Engineer: The target is a DUF2493 domain-containing protein from a Nitrospiraceae bacterium.

Target sequence: MMWYLVSGSRDFPDESLVRETIRRVVQSTDTLLHGGARGVDTWCAEEAKQCGATVLHRPARWETYGRSAGMQRNTDMLKEVVEQADPYHVFLFWDGQSRGTAHMLLMVRKRKLPHTLILPE

Starting binder: DDEDEEEESEESEEAYELQDKITDILIKAVSRIYKAYKKLKRSGNEDRIRKLQAVLIEQFDAFIEALAGELPDD

This is the structural model for those sequences.
């Protein structure tokens, strides 16, 4: 029983890589946590649902926090998985440009959390 | 809701600004590294590619660790 936190670039270019990665690791007893963005988040959520896993959606509060809403949501999700899951893993699908995934990468590295960084070729 | 936001917002605003600047530095540096790496791969020199790839990976990891260390503590 594993929790997966996924974060990725909205315009990540390789949809099949994302879907294959998730399909390979997610089992029906697992939970996948995502922010609901288009692209990676949506692809991961769809694959986890097809595996029968529990999918949790944590949208950013853009109206309240504006520009910082993504960072706040990312911080909250990371805190949630660290506090509530045993075990867990963070998947980062980053195009090298998106700010949200870069921020998550920095946080997981600072806290030395279990993660996999995936870049497009 | 407003009261909680106002008090935490001042400390959080400074922390978010720092995180935002650090994130921007990372993105700009990575963009330059990736551009250089892709150009090198197109050249086709396998020995140079392997040597530079090892250096770039090591520098990339060290750079990310340094930037992550500058993030504000919780």
């Amino acid at each position: 029983m594993m929790w997966y936190l996924v974060s990725g670039s909205r315009d990540f270019p390789d949809e099949s890589l994302v879907r294959e990665t998730i399909r390979r690791v997610v089992q029906s007893t697992d939970t996948l946590l995502h922010g609901g963005a288009r692209g990676v988040d949506t692809w991961c959520a769809e694959e986890a649902k097809q595996c029968g896993a529990t999918v949790l959606h944590r949208p950013a509060r853009w109206e309240t926090y504006g520009r910082s809403a993504g960072m706040q949501r990312n911080t909250d999700m990371l805190k949630e998985v660290v506090e509530q899951a045993d075990p867990y893993h963070v998947f980062l699908f980053w195009d090298g440009q998106s700010r949200g995934t870069a921020h998550m990468l920095l946080m997981v590295r600072k806290r030395k959390l279990p993660h996999t960084l995936i870049l497009p070729e | 809701d407003d009261e909680d936001e106002e008090e935490e917002s001042e400390e959080s605003e400074e922390a978010y600004e720092l995180q935002d600047k650090i994130t921007d530095i990372l993105i700009k540096a990575v963009s330059r590294i990736y551009k250089a790496y892709k150009k090198l791969k197109r050249s086709g020199n396998e020995d140079r590619i392997r040597k530079l790839q090892a250096v770039l990976i090591e520098q990339f990891d060290a750079f990310i660790e340094a930037l992550a260390g500058e993030l504000p503590d919780d």

Analyst: All the structures and binding outcomes here are computed predictions, and none has been measured.

Engineer: The binder's Leu67, in helix 2, grazes target Leu106. Would p.Leu67Tyr disrupt binding?

Analyst: Yes, severe disruption is predicted. The variant finds no reliable placement on the target, perhaps because the bulky, polar-tipped ring does not fit where leucine does.

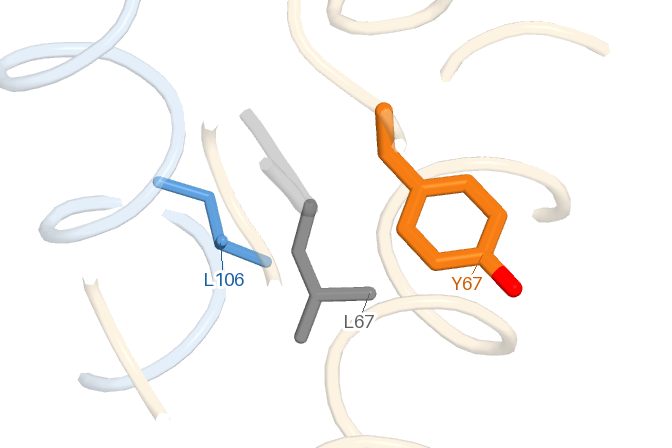
The p.Leu67Tyr variant overlaid on the earlier pose near target Leu106, with the old side chain gray, the new one orange and target residues blue. In every panel, a dashed line is a polar contact in that particular model; the description keeps to bonds found in a majority of the models.

Engineer: Binder Glu65, also in helix 2, forms a salt bridge with target Arg109. What happens if we go with p.Glu65Phe?

Analyst: Predicted binding gets weaker. Phenylalanine rests against target Lys112, but that contact apparently cannot repay the lost charge pair. We keep the starting design.

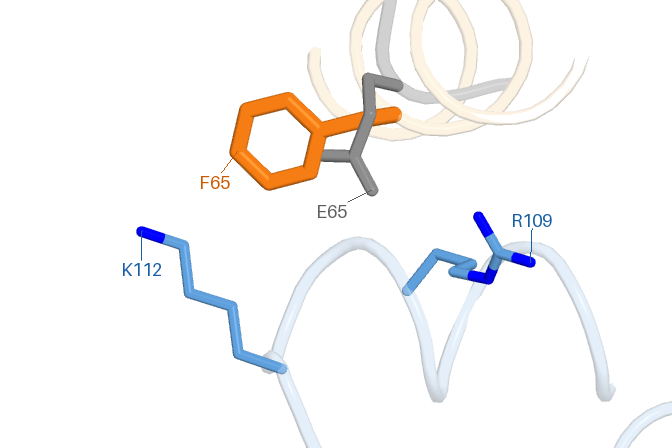
The p.Glu65Phe site with target Arg109 and Lys112.

Engineer: Binder Tyr34 has no steady contact, Asp61 pairs with target Arg109, and Leu67 lies at the edge of target Leu106. Are p.Tyr34Leu, p.Asp61Trp and p.Leu67Phe together expected to increase affinity?

Analyst: No, a large decrease is expected, with no dependable arrangement of the complex. A ring at position 67 is again a suspect, but this step cannot separate the three mutations.

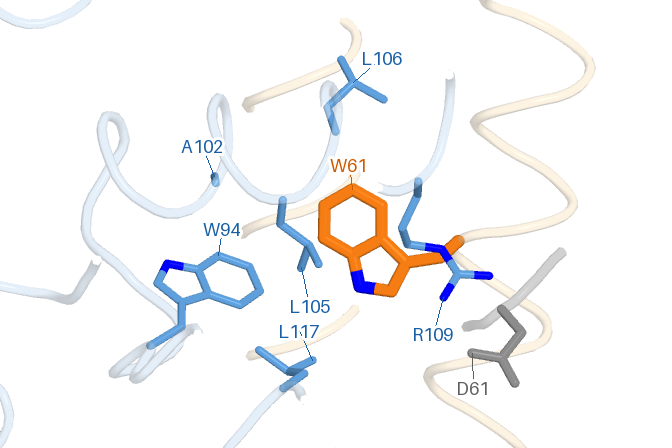
The p.Asp61Trp site with target Trp94, Leu105, Arg109 and Leu117.

Engineer: Binder Leu71, in the loop after helix 2, contacts target Leu106, Met107 and Lys110, with a backbone hydrogen bond to that lysine. How does p.Leu71Arg compare with the best design so far?

Analyst: It is predicted to bind far worse, and its position on the target becomes uncertain. Arginine probably suits neither the hydrophobic patch nor the positive lysine beside it.

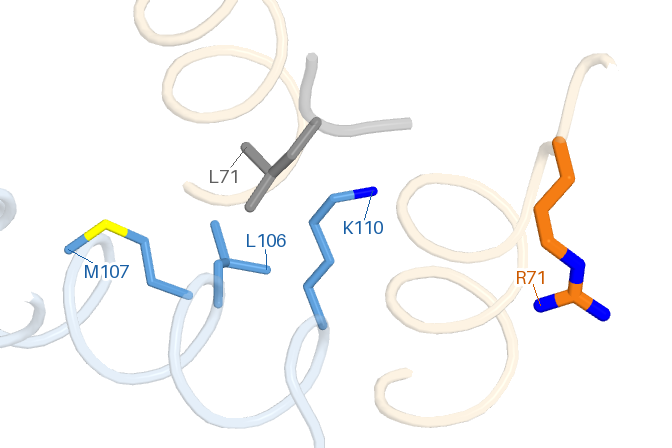
The p.Leu71Arg variant overlaid on the earlier pose, with target Leu106, Met107 and Lys110.

Engineer: Should I prioritize p.Asp61Trp alone, giving up the binder aspartate's salt bridge to target Arg109?

Analyst: Yes, predicted binding rises, making this the best design so far. Tryptophan lies against target Arg109 and reaches Leu117. Its broad ring likely covers nonpolar surface that aspartate cannot, which also suggests that the trouble in the triple mutant involves the other mutations.

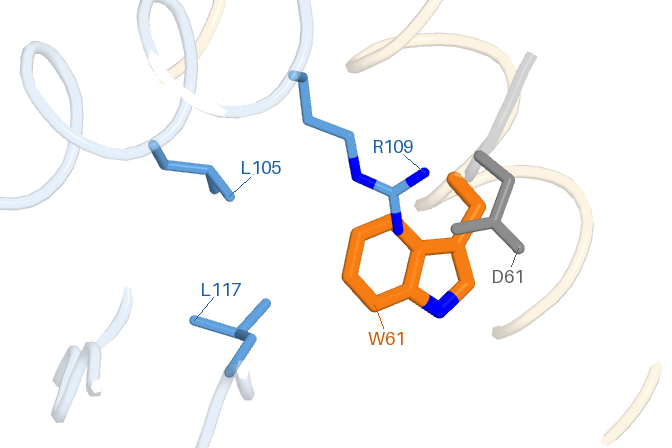
The p.Asp61Trp site with target Leu105, Arg109 and Leu117.

Engineer: Binder Ala68, in helix 2, nestles against target Leu106, Arg109 and Lys110. Would p.Ala68Pro disrupt binding?

Analyst: Yes, the predicted loss is large, and no credible complex emerges. Proline lacks the backbone hydrogen that a helix needs, so it may distort this closely fitted turn.

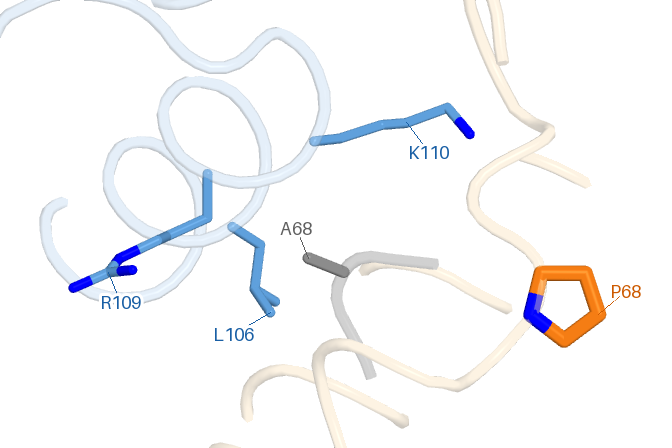
The p.Ala68Pro variant overlaid on the earlier pose, with target Leu106, Arg109 and Lys110.

Engineer: In the binder's tail, Leu71 covers target Leu106, Met107 and Lys110, Pro72 brushes Lys110, and Asp74 skims Thr75 and Arg111. What happens with p.Leu71Asp, p.Pro72Gln and p.Asp74Thr?

Analyst: Modelled binding gets much weaker, without a trustworthy placement. Putting a charge on the hydrophobic patch is a plausible cause, as with arginine at 71, though the other two mutations may contribute.

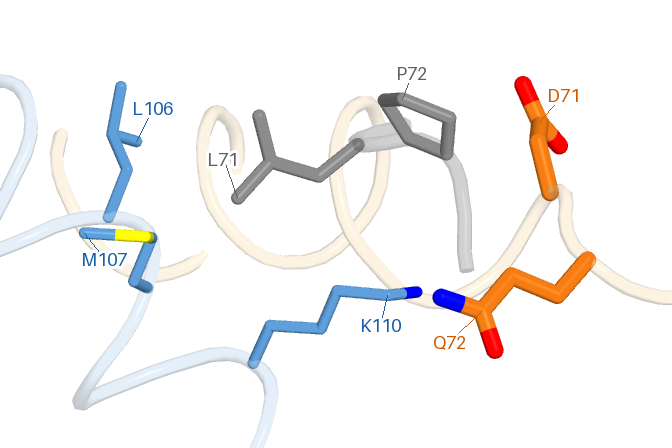
The p.Leu71Asp and p.Pro72Gln sites overlaid on the earlier pose, with target Leu106, Met107 and Lys110.

Engineer: In binder helix 1, Asp20 makes a salt bridge and a backbone hydrogen bond with target Arg99, Thr23 leans on that arginine, and Ser31 grazes target Gly96. Are p.Asp20Glu, p.Thr23Arg and p.Ser31Thr expected to increase affinity?

Analyst: No, a steep decrease is expected, and the binding geometry is left in doubt. A long, positive residue at 23 could crowd and repel target Arg99, but no mutation here is isolated.

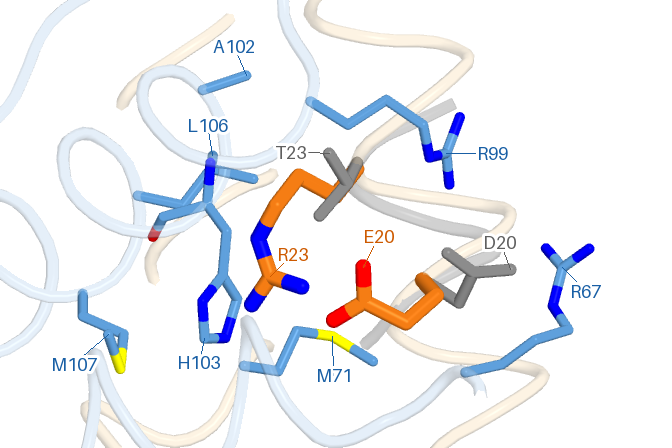
The p.Thr23Arg and p.Asp20Glu sites overlaid on the earlier pose, with target Arg67, Arg99, Ala102 and His103.

Engineer: Return to binder Leu71, against target Leu106, Met107 and Lys110. Following p.Leu71Met, how does the binder compare?

Analyst: It is predicted to bind better and becomes the best design so far. Methionine keeps target Leu106 and Lys110, including the backbone hydrogen bond, but loses Met107. The contacts do not explain the gain, though a flexible, uncharged side chain may settle more comfortably here.

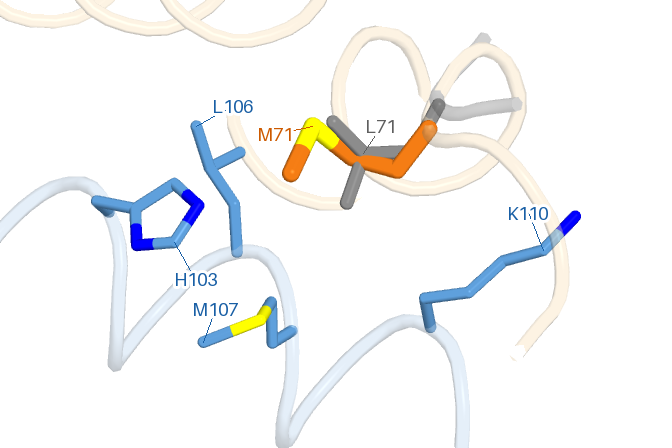
The p.Leu71Met site with target His103, Leu106, Met107 and Lys110.

Engineer: Binder Tyr16 contacts target Ser68, Met71 and Gln72, while binder Ser9 and Tyr34 have no lasting partners. Should I prioritize p.Ser9Gly, p.Tyr16Leu and p.Tyr34Leu together?

Analyst: There is no particular reason to, as predicted binding is about the same. Leu16 retains target Ser68 and Met71, Leu34 just reaches target Gly96, and Gly9 stays free. Leucine may preserve enough of the tyrosine's packing at 16, but we leave these mutations behind.

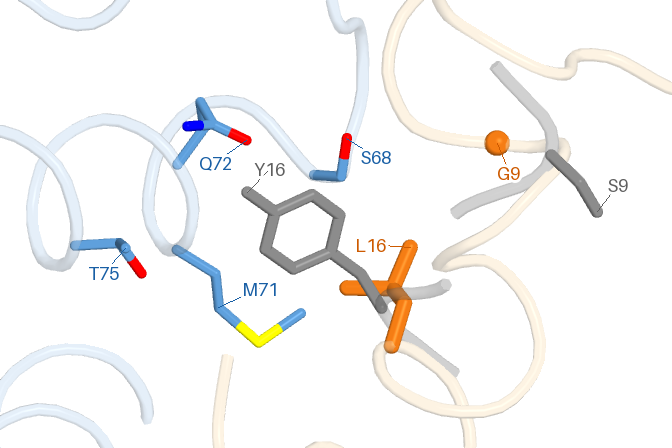
The p.Tyr16Leu and p.Ser9Gly sites with target Ser68, Met71, Gln72 and Thr75.

Engineer: Binder Asp2, in the opening loop, makes no stable contact with the target. Would p.Asp2Arg disrupt binding?

Analyst: No, binding looks undisturbed in the prediction. Arginine finds no partner either, so the charge probably matters little this far from the interface. Asp2 stays.

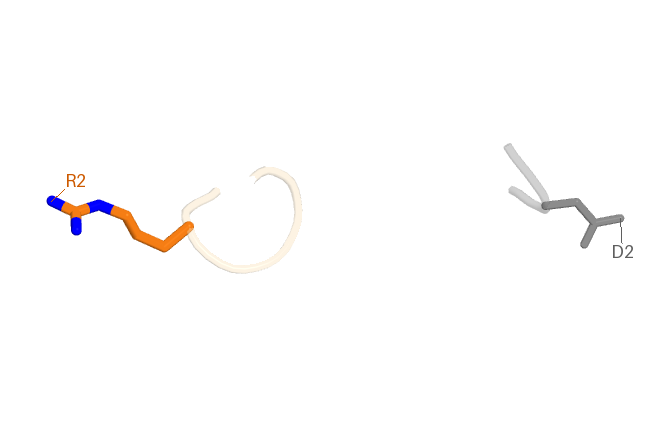
The p.Asp2Arg site, with the old binder overlaid on the new pose and no target residue near enough to draw.

Engineer: Binder Glu8, in the same loop, also lacks a steady partner. What happens with p.Glu8Leu?

Analyst: Predicted binding is roughly unchanged. Leucine meets target Tyr65, while binder Glu17 gains a salt bridge to target Arg67 and binder Lys38 a hydrogen bond to the backbone of target Glu121. These additions bring no clear benefit, so the best design so far stands.

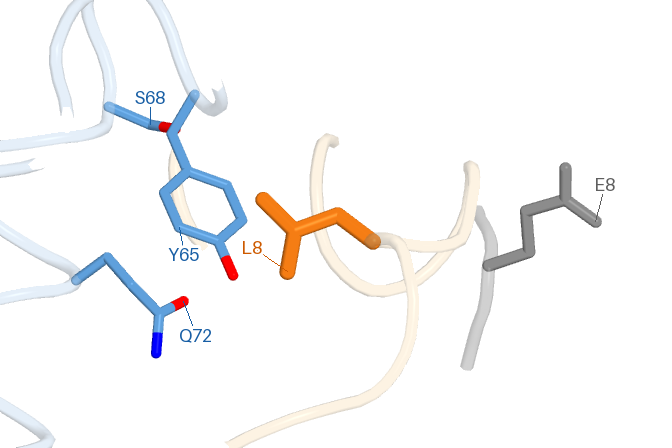
The p.Glu8Leu site, with the old binder overlaid on the new pose, near target Tyr65, Ser68 and Gln72.

Engineer: Binder Gln19, in helix 1, sits against target His103 and hydrogen-bonds to it. Is p.Gln19Met expected to increase affinity?

Analyst: No, a decrease is expected. Methionine contacts target Met71 instead, and binder Asp20 loses its salt bridge to target Arg67. The glutamine's hydrogen bond probably helps hold this part of the helix in place.

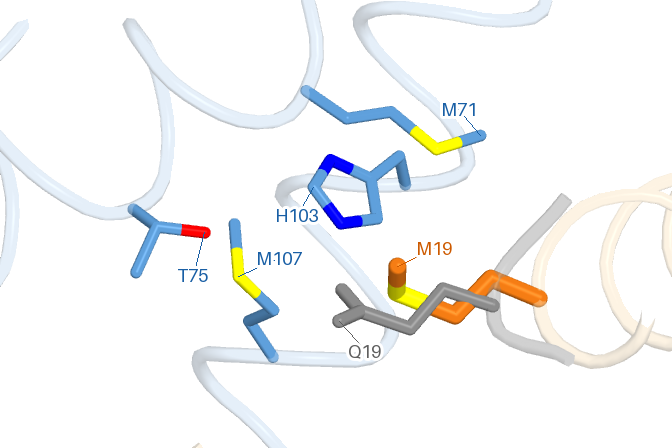
The p.Gln19Met site with target Met71, Thr75, His103 and Met107.

Engineer: And following p.Gln19Trp, which replaces that same partner of target His103, how does the binder compare?

Analyst: It is predicted to bind far worse than the best design so far. Tryptophan touches target Met71 and His103, but the hydrogen bond is gone, the binder shifts, and its Asp20 again loses target Arg67. Extra bulk likely compounds the loss of the polar contact. Gln19 stays.

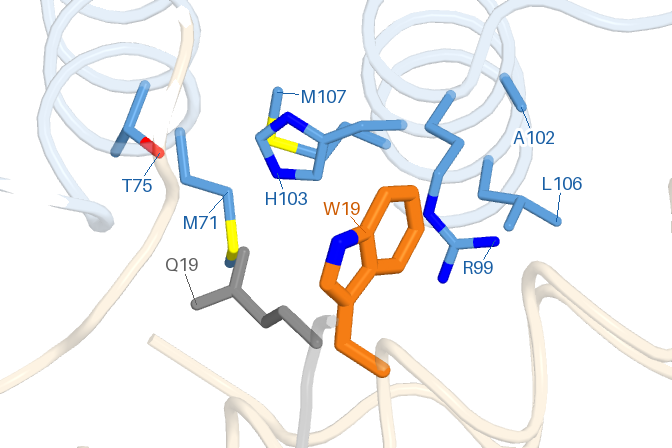
The p.Gln19Trp site with target Met71, Arg99, His103 and Leu106.

Engineer: Binder Leu26 contacts target Trp94 and Leu106, binder Ile64 meets target Leu105 and Arg109, and binder Asp74 brushes target Arg111. Should I prioritize p.Leu26Phe, p.Ile64Ala and p.Asp74Met together?

Analyst: Yes, predicted binding rises, and all three enter the best design so far. Phe26 adds target Leu105 to the leucine's contacts, Ala64 only grazes target Leu106, and Met74 makes a backbone hydrogen bond with target Arg111. Binder Asp73 loses its salt bridge to target Lys110. The larger ring may use room that alanine frees, but the credit belongs to the set.

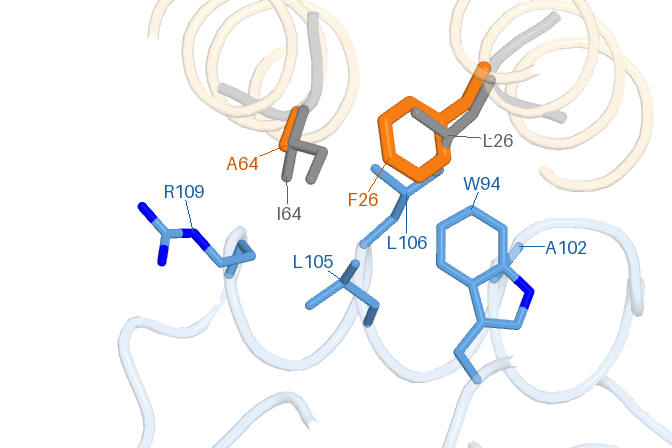
The p.Leu26Phe and p.Ile64Ala sites with target Trp94, Ala102, Leu105, Leu106 and Arg109.

Engineer: Binder Phe60, in helix 2, rests against target Trp94 and Leu117. Would p.Phe60Ile disrupt binding?

Analyst: Yes, binding is predicted to weaken. Isoleucine keeps target Trp94 but trades Leu117 for Leu119. The flat ring probably spans these strand residues better than a shorter, branched chain, so we keep Phe60.

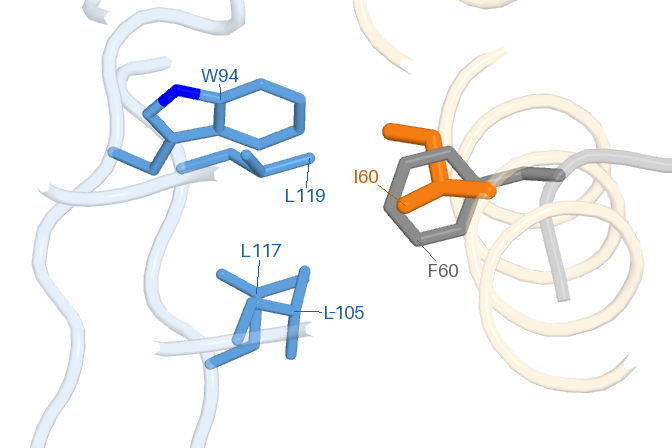
The p.Phe60Ile site with target Trp94, Leu105, Leu117 and Leu119.

Engineer: Binder Ala64 has only that light contact with target Leu106. What happens with p.Ala64Leu?

Analyst: Nothing much changes in predicted binding. Leucine reaches target Leu105, Leu106 and Arg109, and binder Asp73 regains its salt bridge, but binder Trp61 loses target Leu117. The gains and losses may cancel, and Ala64 stays.

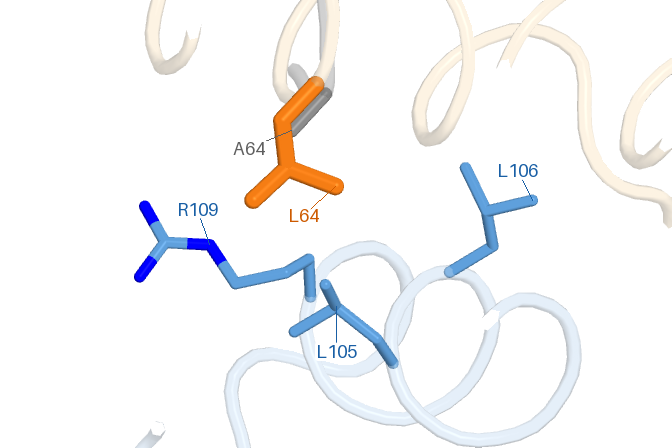
The p.Ala64Leu site with target Leu105, Leu106 and Arg109.

Engineer: Binder Glu8 still has no steady contact. On the current design, is p.Glu8Leu expected to increase affinity?

Analyst: Yes, an increase is expected, and we carry it forward. Leucine now contacts target Gln72 as well as Tyr65, and binder Tyr34 gains target Gly96 and Leu119, although binder Ile27 loses target Gln97. The same mutation was neutral earlier, so its value seems to depend on the changes at 26, 64 and 74. The contacts leave the mechanism unclear.

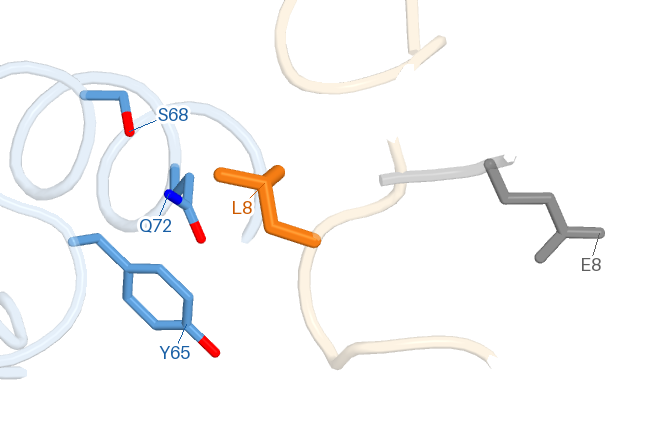
The p.Glu8Leu site on this design, with the old binder overlaid on the new pose, near target Tyr65, Ser68 and Gln72.

Engineer: Which design is best overall?

Analyst: That one, combining p.Glu8Leu, p.Leu26Phe, p.Asp61Trp, p.Ile64Ala, p.Leu71Met and p.Asp74Met. It is predicted to bind far better than the start, with a confidently modelled interface.

Final binder: DDEDEEELSEESEEAYELQDKITDIFIKAVSRIYKAYKKLKRSGNEDRIRKLQAVLIEQFWAFAEALAGEMPDM

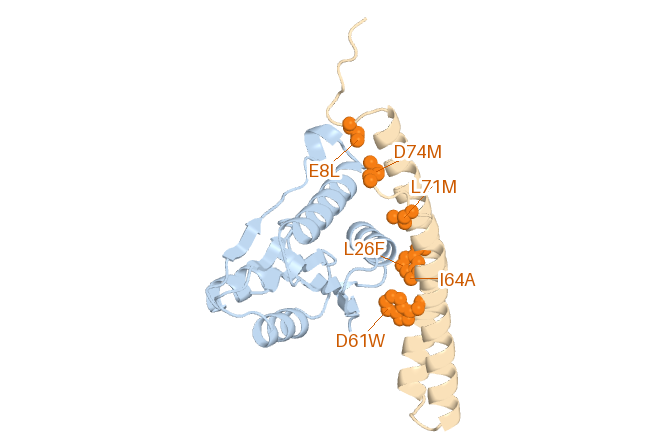
The final complex, with the target pale blue, the binder pale orange and the side chains that differ from the start as orange spheres.

Engineer: What does this target want from a binder?

Analyst: The predictions favor aromatic cover for the target's hydrophobic surface at Trp94, Leu105, Leu106 and Leu117. Binder Phe60 and Trp61 have the most direct support, while Phe26 arrives as part of a set. Position 64 accepts alanine or leucine. Methionine is favored at binder position 71, against target Leu106 and Met107, and leucine at 8 can help near target Tyr65, depending on the rest of the design.

Around that surface, the predictions favor specific polar partners: binder Gln19 for target His103, and binder Glu65 for target Arg109. Binder Asp20 and Asp24 pair with target Arg99, though neither is changed on its own. On the binder, they argue against rings at 67, proline at 68, charge at 71, hydrophobic replacements at 19 or 65 and, less certainly, arginine at 23. Added contacts alone do not guarantee better predicted binding.